The target was a helix-turn-helix transcriptional regulator from Alkalicoccobacillus.

Target sequence: MYQITEPETPFAQFLSQHEITQQRMANMCGVSRETVRRLCKEDREPSVRSARRIIITLQDMDYKVDFDTFWDL

Starting nanobody binder (VHH, numbered sequentially): QVQLQESGGGLVQAGGSLRLSCAASGSLSGSSAMTWYRQAPGKQREWVATMYNNGTINYASSVEGRFTLSRDNAKNTVYLQMNSLKPEDTAVYYCNLGKRISSYWGQGTQVTVSS

Predicted starting complex, target first:
């Protein structure tokens, strides 16, 4: 499912491309699903704590990402 | 507003190579991602590869090792070098720019790999 029909962020595209659901991302990194949803659908940046949890989790899974891949922190 | 133009598609024999280009007009500052997708007739659009503005590159497993992304910042152009092409790579290749909450698509370029 790769057709884009609604606004979404580069973070959302990453999750879709790697077949990671918002719920799975939230479960793996310990942030709320609503936080993940907002980062996927809204023009906003995460808190430092949320960014750290997300990026470290993805790096631990061997994804090539860094703190400035998705956001201007 | 950003406009994208793909080029470089064509007909090539299996084992051959092609280089696709995606040229973007407008500003690409901030967090952004330039992505190639492809779609064969009757199939869902498939992710191929993404380059983020910070230089990070990710590939789909089906193309890793055969396809290479690169960027010419002076021309605001991302290139997809496709080597060791297979008939299964036959598709229309689309360039996508994800920026903030907006996504921009090019019109696509046809790649046909004959056996």
């Amino acid at each position: 499912m790769y057709q884009i029909t609604e606004p979404e962020t580069p973070f959302a595209q990453f999750l879709s491309q790697h077949e990671i659901t918002q719920q799975r991302m939230a479960n793996m990194c310990g942030v709320s699903r609503e936080t993940v949803r907002r980062l996927c659908k809204e023009d906003r940046e995460p808190s430092v704590r949320s960014a750290r949890r997300i990026i470290i989790t993805l790096q631990d899974m061997d994804y090539k990402v860094d703190f400035d891949t998705f956001w201007d922190l | 507003q950003v406009q994208l133009q793909e080029s470089g598609g064509g007909l090539v024999q299996a084992g051959g190579s092609l280089r696709l280009s995606c040229a973007a007009s407008g500003s690409l500052s901030g967090s952004s991602a330039m992505t190639w997708y492809r779609q064969a007739p009757g199939k869902q659009r498939e992710w191929v590869a993404t380059m983020y503005n910070n230089g990070t590159i990710n590939y789909a497993s089906s193309v890793e090792g055969r396809f290479t992304l690169s960027r010419d910042n002076a021309k605001n152009t991302v290139y997809l070098q496709m080597n060791s092409l297979k008939p299964e790579d036959t598709a229309v290749y689309y360039c996508n720019l994800g920026k903030r909450i907006s996504s921009y698509w090019g019109q696509g370029t046809q790649v046909t790999v004959s056996s």

All structures were computer-generated, and the binding effects were predicted from them rather than measured.

## Candidate 1: p.Asn54Tyr

In the starting design, the initial reference, CDR2 Asn54 hydrogen-bonded to and packed against target Asp68 and Thr69. As a result of p.Asn54Tyr, predicted affinity decreased. Tyrosine still touched target Asp68 and bonded to Asp72, but the original hydrogen bonds were lost, suggesting that the compact amide fitted this loop better.

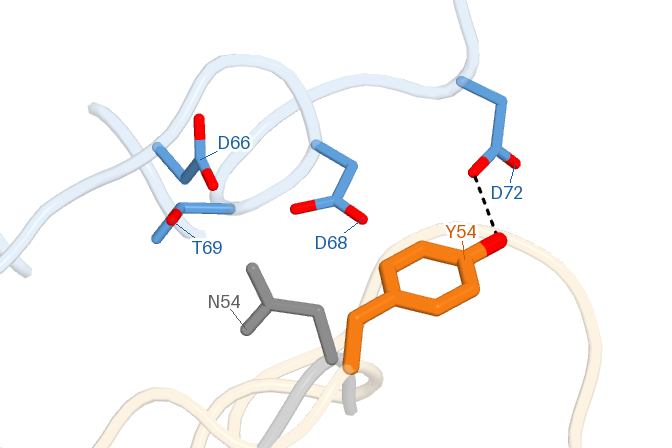
The p.Asn54Tyr site, with the old side chain gray, the new one orange, and target Asp66, Asp68, Thr69 and Asp72 blue. The close-ups each come from a single predicted structure, whose polar contacts are dashed; some don't hold up in repeat predictions, and the text doesn't count them.

## Candidate 2: p.Ser103Asn

CDR3 Ser103 only grazed target Ile4 and Gln13. Following p.Ser103Asn, predicted binding was enhanced, and this candidate became the reference. Asparagine hydrogen-bonded to target Gln13 and the Glu8 backbone, probably owing to its longer reach. Binder Tyr37 also gained a bond to target Gln13.

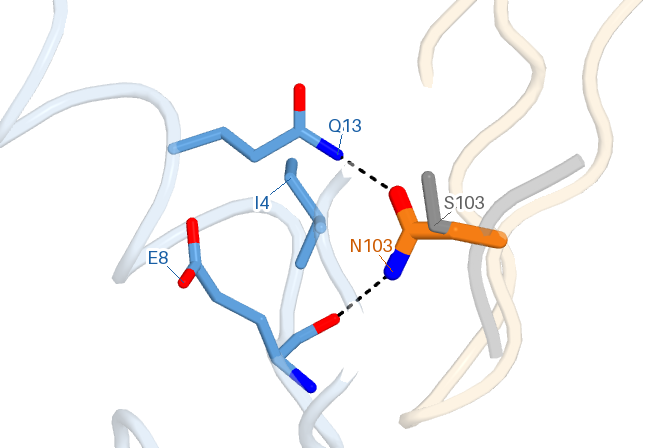
The p.Ser103Asn site with target Ile4, Glu8 and Gln13.

## Candidate 3: p.Ser31Phe/p.Asn54Lys

CDR1 Ser31 lay against target Trp71 and hydrogen-bonded to Asp72, while binder Asn54 engaged target Asp68 and Thr69. Carrying p.Ser31Phe/p.Asn54Lys, the binder was predicted to bind less well than the reference. Phenylalanine found no stable contact, and lysine kept only packing against target Asp68. Lost hydrogen bonds at either site could have been responsible.

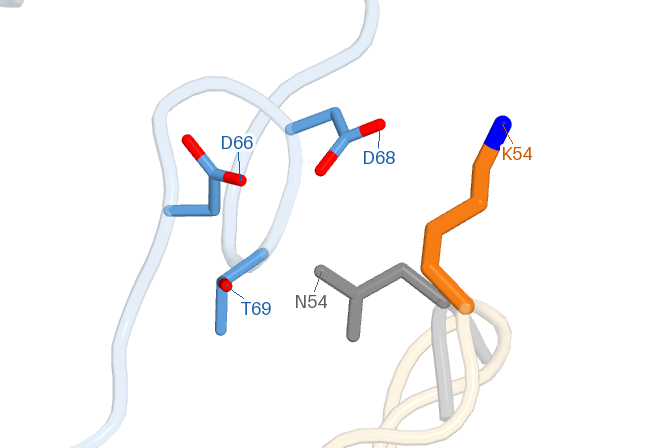
The p.Asn54Lys site with target Asp66, Asp68 and Thr69.

## Candidate 4: p.Ser31Thr/p.Gly98Gln

Binder Ser31 contacted target Trp71 and Asp72, whereas CDR3 Gly98 scarcely reached target Pro10 and Gln13. As a result of p.Ser31Thr/p.Gly98Gln, computed affinity increased, and both mutations were carried forward.

Threonine packed against target Phe70 and kept a hydrogen bond to Asp72. Glutamine lay along target Glu8, Thr9, Pro10 and Gln13, bonding to the Glu8 backbone and Gln13. Filling this space plausibly outweighed losses elsewhere, including the backbone bond from binder Ile101 to target Glu8, although neither mutation was tested alone.

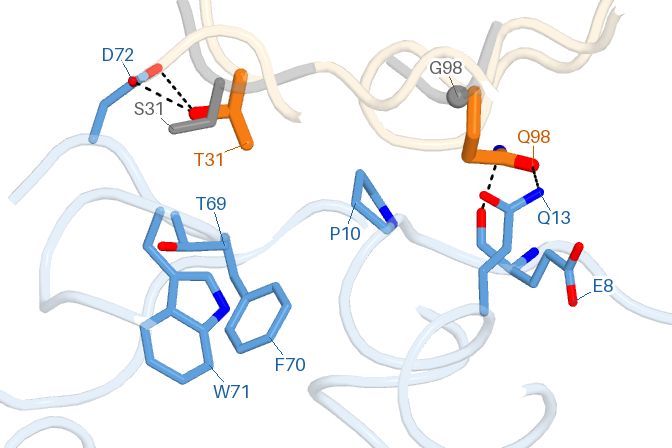
The p.Ser31Thr/p.Gly98Gln sites with target Glu8, Pro10, Gln13, Phe70, Trp71 and Asp72.

## Candidate 5: p.Tyr52Asn

CDR2 Tyr52 rested against target Thr69 and Phe70. Following p.Tyr52Asn, predicted binding was greatly reduced. The complex could not be modelled reliably, but the smaller amide was probably unable to replace the ring's packing surface.

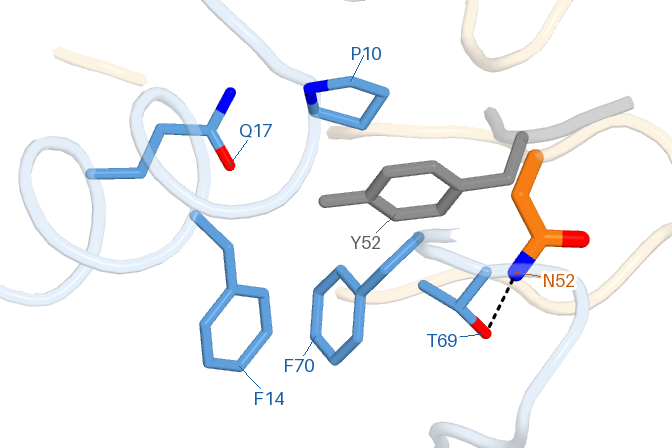
The p.Tyr52Asn site with target Pro10, Phe14, Gln17, Thr69 and Phe70.

## Candidate 6: p.Asn58Asp

CDR2 Asn58 touched target His18 and hydrogen-bonded to the Lys64 backbone. Carrying p.Asn58Asp, the binder was severely impaired in predicted binding relative to the reference. Aspartate bonded to target His18, but the backbone bond disappeared, the binder shifted, and its Thr31 and Tyr52 lost contact with target Phe70. A likely cause was that aspartate, unlike asparagine, cannot donate a hydrogen bond to a backbone carbonyl.

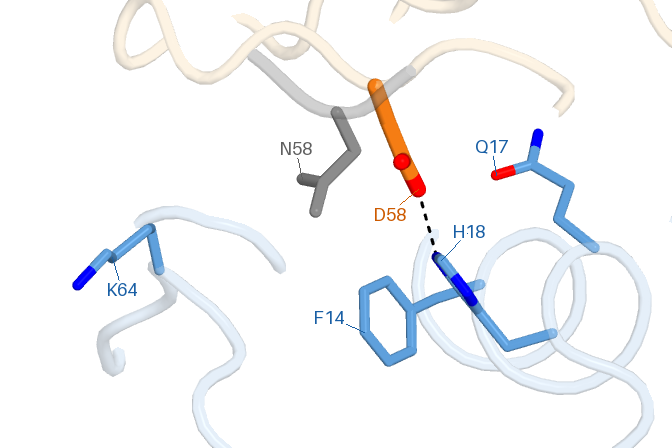
The p.Asn58Asp site with target Phe14, Gln17, His18 and Lys64.

## Candidate 7: p.Gln98Asp

Binder Gln98 spanned target Glu8 to Pro10 and Gln13. As a result of p.Gln98Asp, predicted affinity fell sharply. No dependable binding geometry emerged. Aspartate may have been too short for the same bonds, and its charge unfavorable near target Glu8.

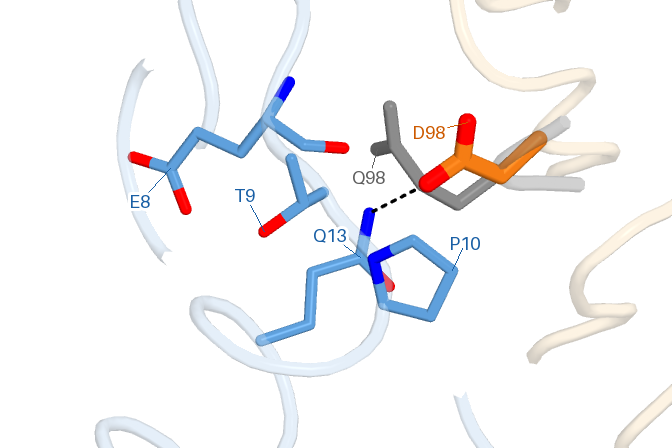
The p.Gln98Asp site with target Glu8, Thr9, Pro10 and Gln13.

## Candidate 8: p.Asn54Tyr/p.Ile101Leu

Binder Asn54 bonded to target Asp68 and Thr69, and CDR3 Ile101 packed against target Pro7 and Asp43. Following p.Asn54Tyr/p.Ile101Leu, computed binding was much weaker. The binder's placement was too uncertain to assign contacts. The tyrosine had already been unfavorable alone, while the contribution of leucine remained unresolved.

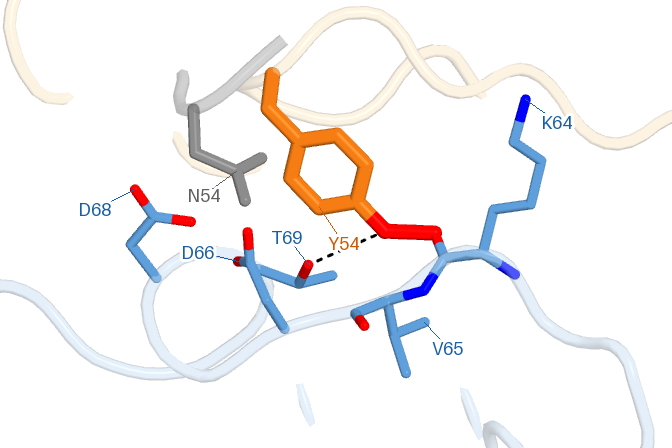
The p.Asn54Tyr site with target Lys64, Val65, Asp66, Asp68 and Thr69.

## Candidate 9: p.Asn54Lys

Binder Asn54, the partner of target Asp68 and Thr69, was next replaced alone. Carrying p.Asn54Lys, the binder was expected to bind far more weakly than the reference. Lysine formed a salt bridge with target Asp72 but, like tyrosine, gave up the bonds to Asp68 and Thr69. Complementary charge apparently could not substitute for a close polar fit to this acidic loop.

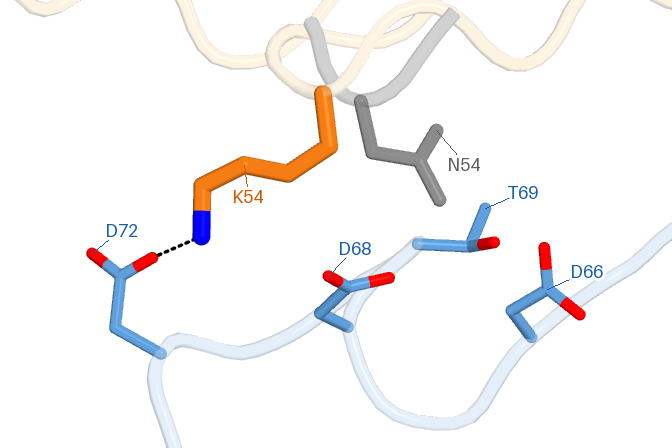
The p.Asn54Lys site with target Asp66, Asp68, Thr69 and Asp72.

## Candidate 10: p.Thr56His/p.Asn103Lys

CDR2 Thr56 packed against target Lys64 and hydrogen-bonded to Thr69, while binder Asn103 by now only brushed target Gln13. As a result of p.Thr56His/p.Asn103Lys, modelled affinity dropped steeply.

Histidine contacted target Lys64 to Asp66 and bonded to the backbone there, while lysine remained at the margin. However, binder Thr31 and Tyr52 lost their packing against target Phe70, as did binder Asn54 against target Thr69. The new contacts may have come at the expense of better ones, but the effects of the mutations could not be separated.

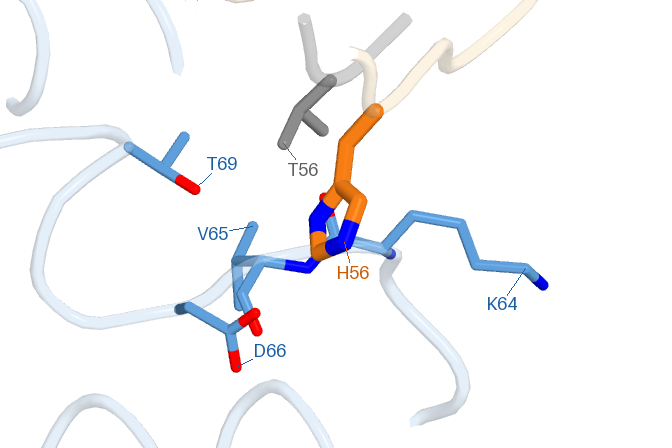
The p.Thr56His site with target Lys64, Val65, Asp66 and Thr69.

## Candidate 11: p.Gln98Phe

Binder Gln98 hydrogen-bonded to target Gln13 and the Glu8 backbone. Following p.Gln98Phe, predicted binding was strongly reduced. No trustworthy model of the complex was obtained. Together with the aspartate result, this suggested that the site called for a flexible, neutral hydrogen-bonding group and that bulk alone was insufficient.

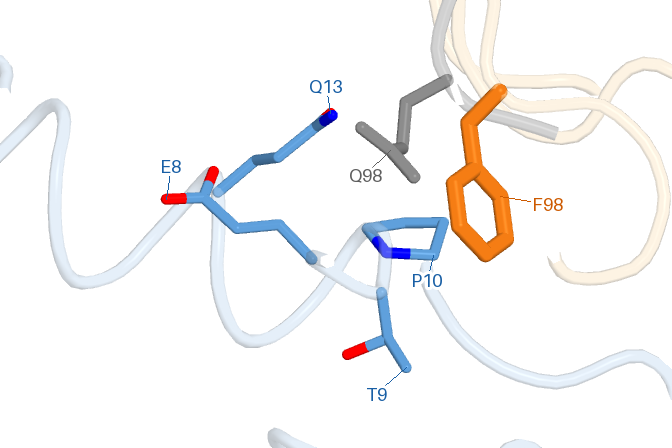
The p.Gln98Phe site with target Glu8, Thr9, Pro10 and Gln13.

## Candidate 12: p.Asn96Arg/p.Ile101Gly

CDR3 Asn96 hydrogen-bonded to target Gln13, and binder Ile101 sat against target Pro7 and Asp43. Carrying p.Asn96Arg/p.Ile101Gly, the binder fell far below the reference in predicted binding. Its position on the target was uncertain. Arginine may have crowded target Gln13, or glycine may have removed packing and loosened CDR3.

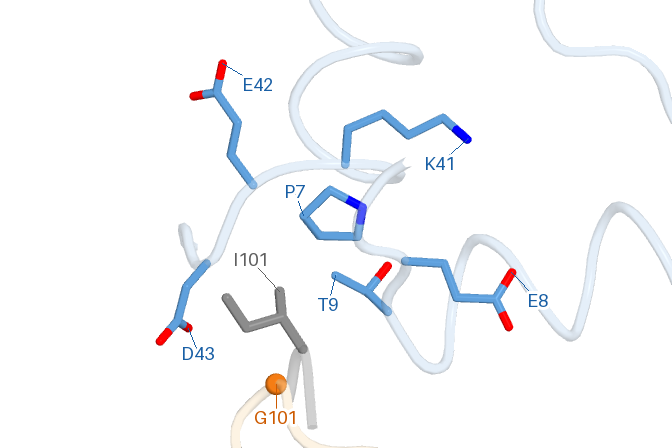
The p.Ile101Gly site, overlaid on the reference pose, with target Pro7, Glu8, Glu42 and Asp43.

## Candidate 13: p.Asn53Gly

CDR2 Asn53 had no persistent contact with the target. As a result of p.Asn53Gly, predicted affinity increased, and this candidate became the reference. Glycine made no stable contact either, but binder Ala33 gained packing against target Pro10, and binder Asn58 gained a hydrogen bond to target His18. The benefit was presumably indirect, with glycine's backbone freedom perhaps letting the loop settle better.

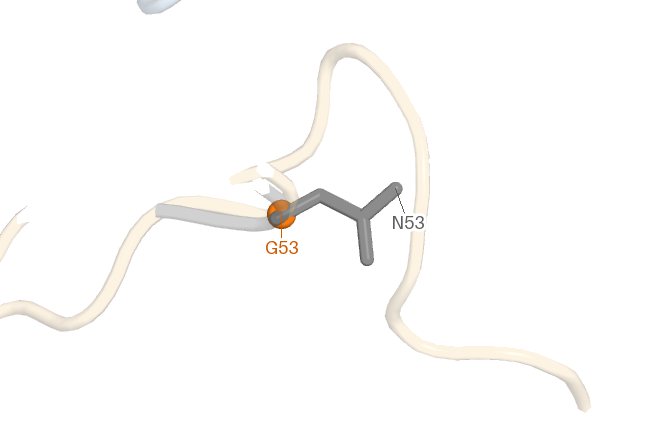
The p.Asn53Gly site, with no target residue near enough to be drawn.

## Candidate 14: p.Ser32Met

CDR1 Ser32 made only glancing contact with target Pro10. Following p.Ser32Met, modelled binding was greatly reduced. Methionine packed against that proline, but binder Ala33 no longer did. Binder Thr31 also lost contact with target Phe70, and binder Thr56 lost its bond to target Thr69, suggesting that the added bulk unsettled the surrounding interface.

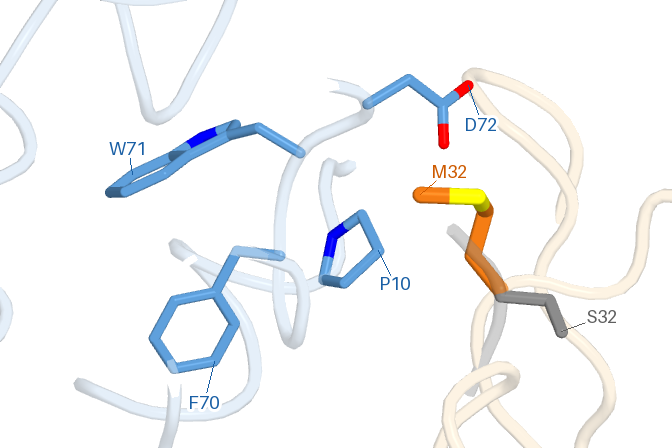
The p.Ser32Met site with target Pro10, Phe70, Trp71 and Asp72.

## Candidate 15: p.Asn58Val

Binder Asn58 now hydrogen-bonded to target His18 as well as the Lys64 backbone. Carrying p.Asn58Val, the binder was impaired in predicted binding relative to the reference. Valine preserved packing against target His18 but could not form these bonds. As with aspartate, losing the backbone bond probably contributed.

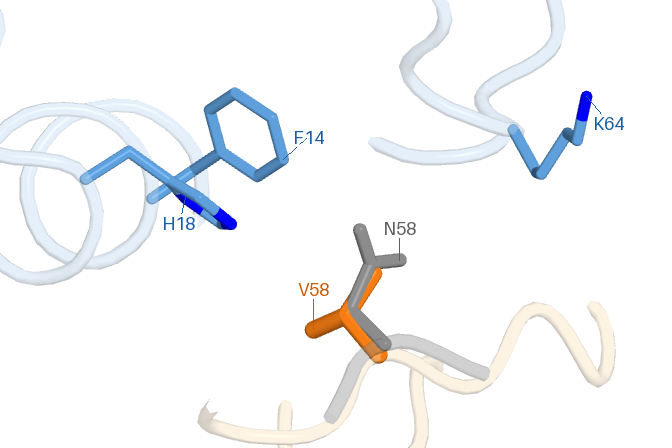
The p.Asn58Val site with target Phe14, His18 and Lys64.

## Candidate 16: p.Thr56Ala

Binder Thr56 lay against target Lys64 and bonded to Thr69. As a result of p.Thr56Ala, computed affinity decreased sharply. The binder could not be placed with confidence. Alanine lacks threonine's hydroxyl and branching methyl group, so it probably sustained neither interaction well.

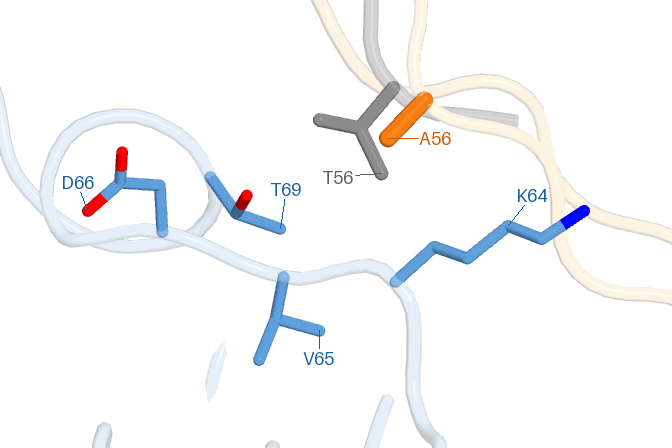
The p.Thr56Ala site with target Lys64, Val65, Asp66 and Thr69.

## Final design and target preferences

Candidate 13 was the best design overall. It carried p.Ser31Thr/p.Asn53Gly/p.Gly98Gln/p.Ser103Asn and was predicted to bind far better than the starting design, with a confidently modelled interface.

Final sequence: QVQLQESGGGLVQAGGSLRLSCAASGSLSGTSAMTWYRQAPGKQREWVATMYGNGTINYASSVEGRFTLSRDNAKNTVYLQMNSLKPEDTAVYYCNLQKRISNYWGQGTQVTVSS

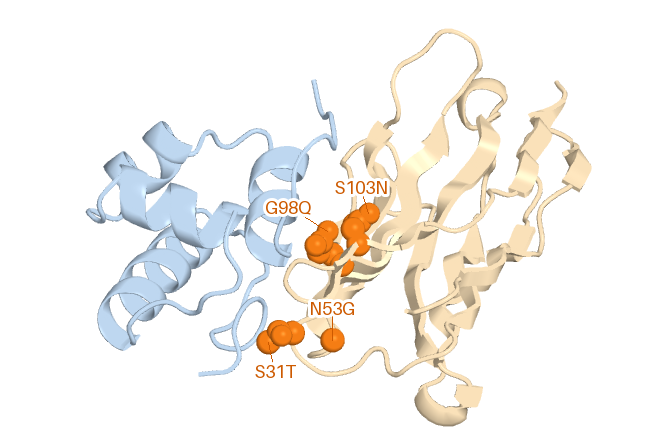
The final complex, with the target pale blue, the binder pale orange, and side chains that differ from the start as orange spheres.

The predictions favored neutral hydrogen-bonding side chains of closely matched length. In CDR2, these were Asn54 for target Asp68 and Thr69, Thr56 for target Lys64 and Thr69, and Asn58 for target His18 and the Lys64 backbone. In CDR3, Gln98 linked the target's Glu8 backbone to its Gln13, which binder Asn96 also engaged. Asparagine was favored over serine at binder position 103, although its initial bonds did not persist.

The models also favored an aromatic residue at binder position 52 against target Phe70, small residues at positions 31 and 32, and glycine at 53. Binder Tyr37, Trp47 and Thr50 contacted target Gln17, and binder Arg100 paired with target Asp43 and Glu45, but none was varied. Binder Ile101 packed against target Asp43 and was never changed alone.

The predictions argued against long or bulky replacements at binder positions 32 and 54, aspartate or nonpolar residues at 58 and 98, and smaller side chains at 52 and 56. New salt bridges or extra packing were generally disfavored when they displaced the CDR2 hydrogen bonds or the packing against target Phe70.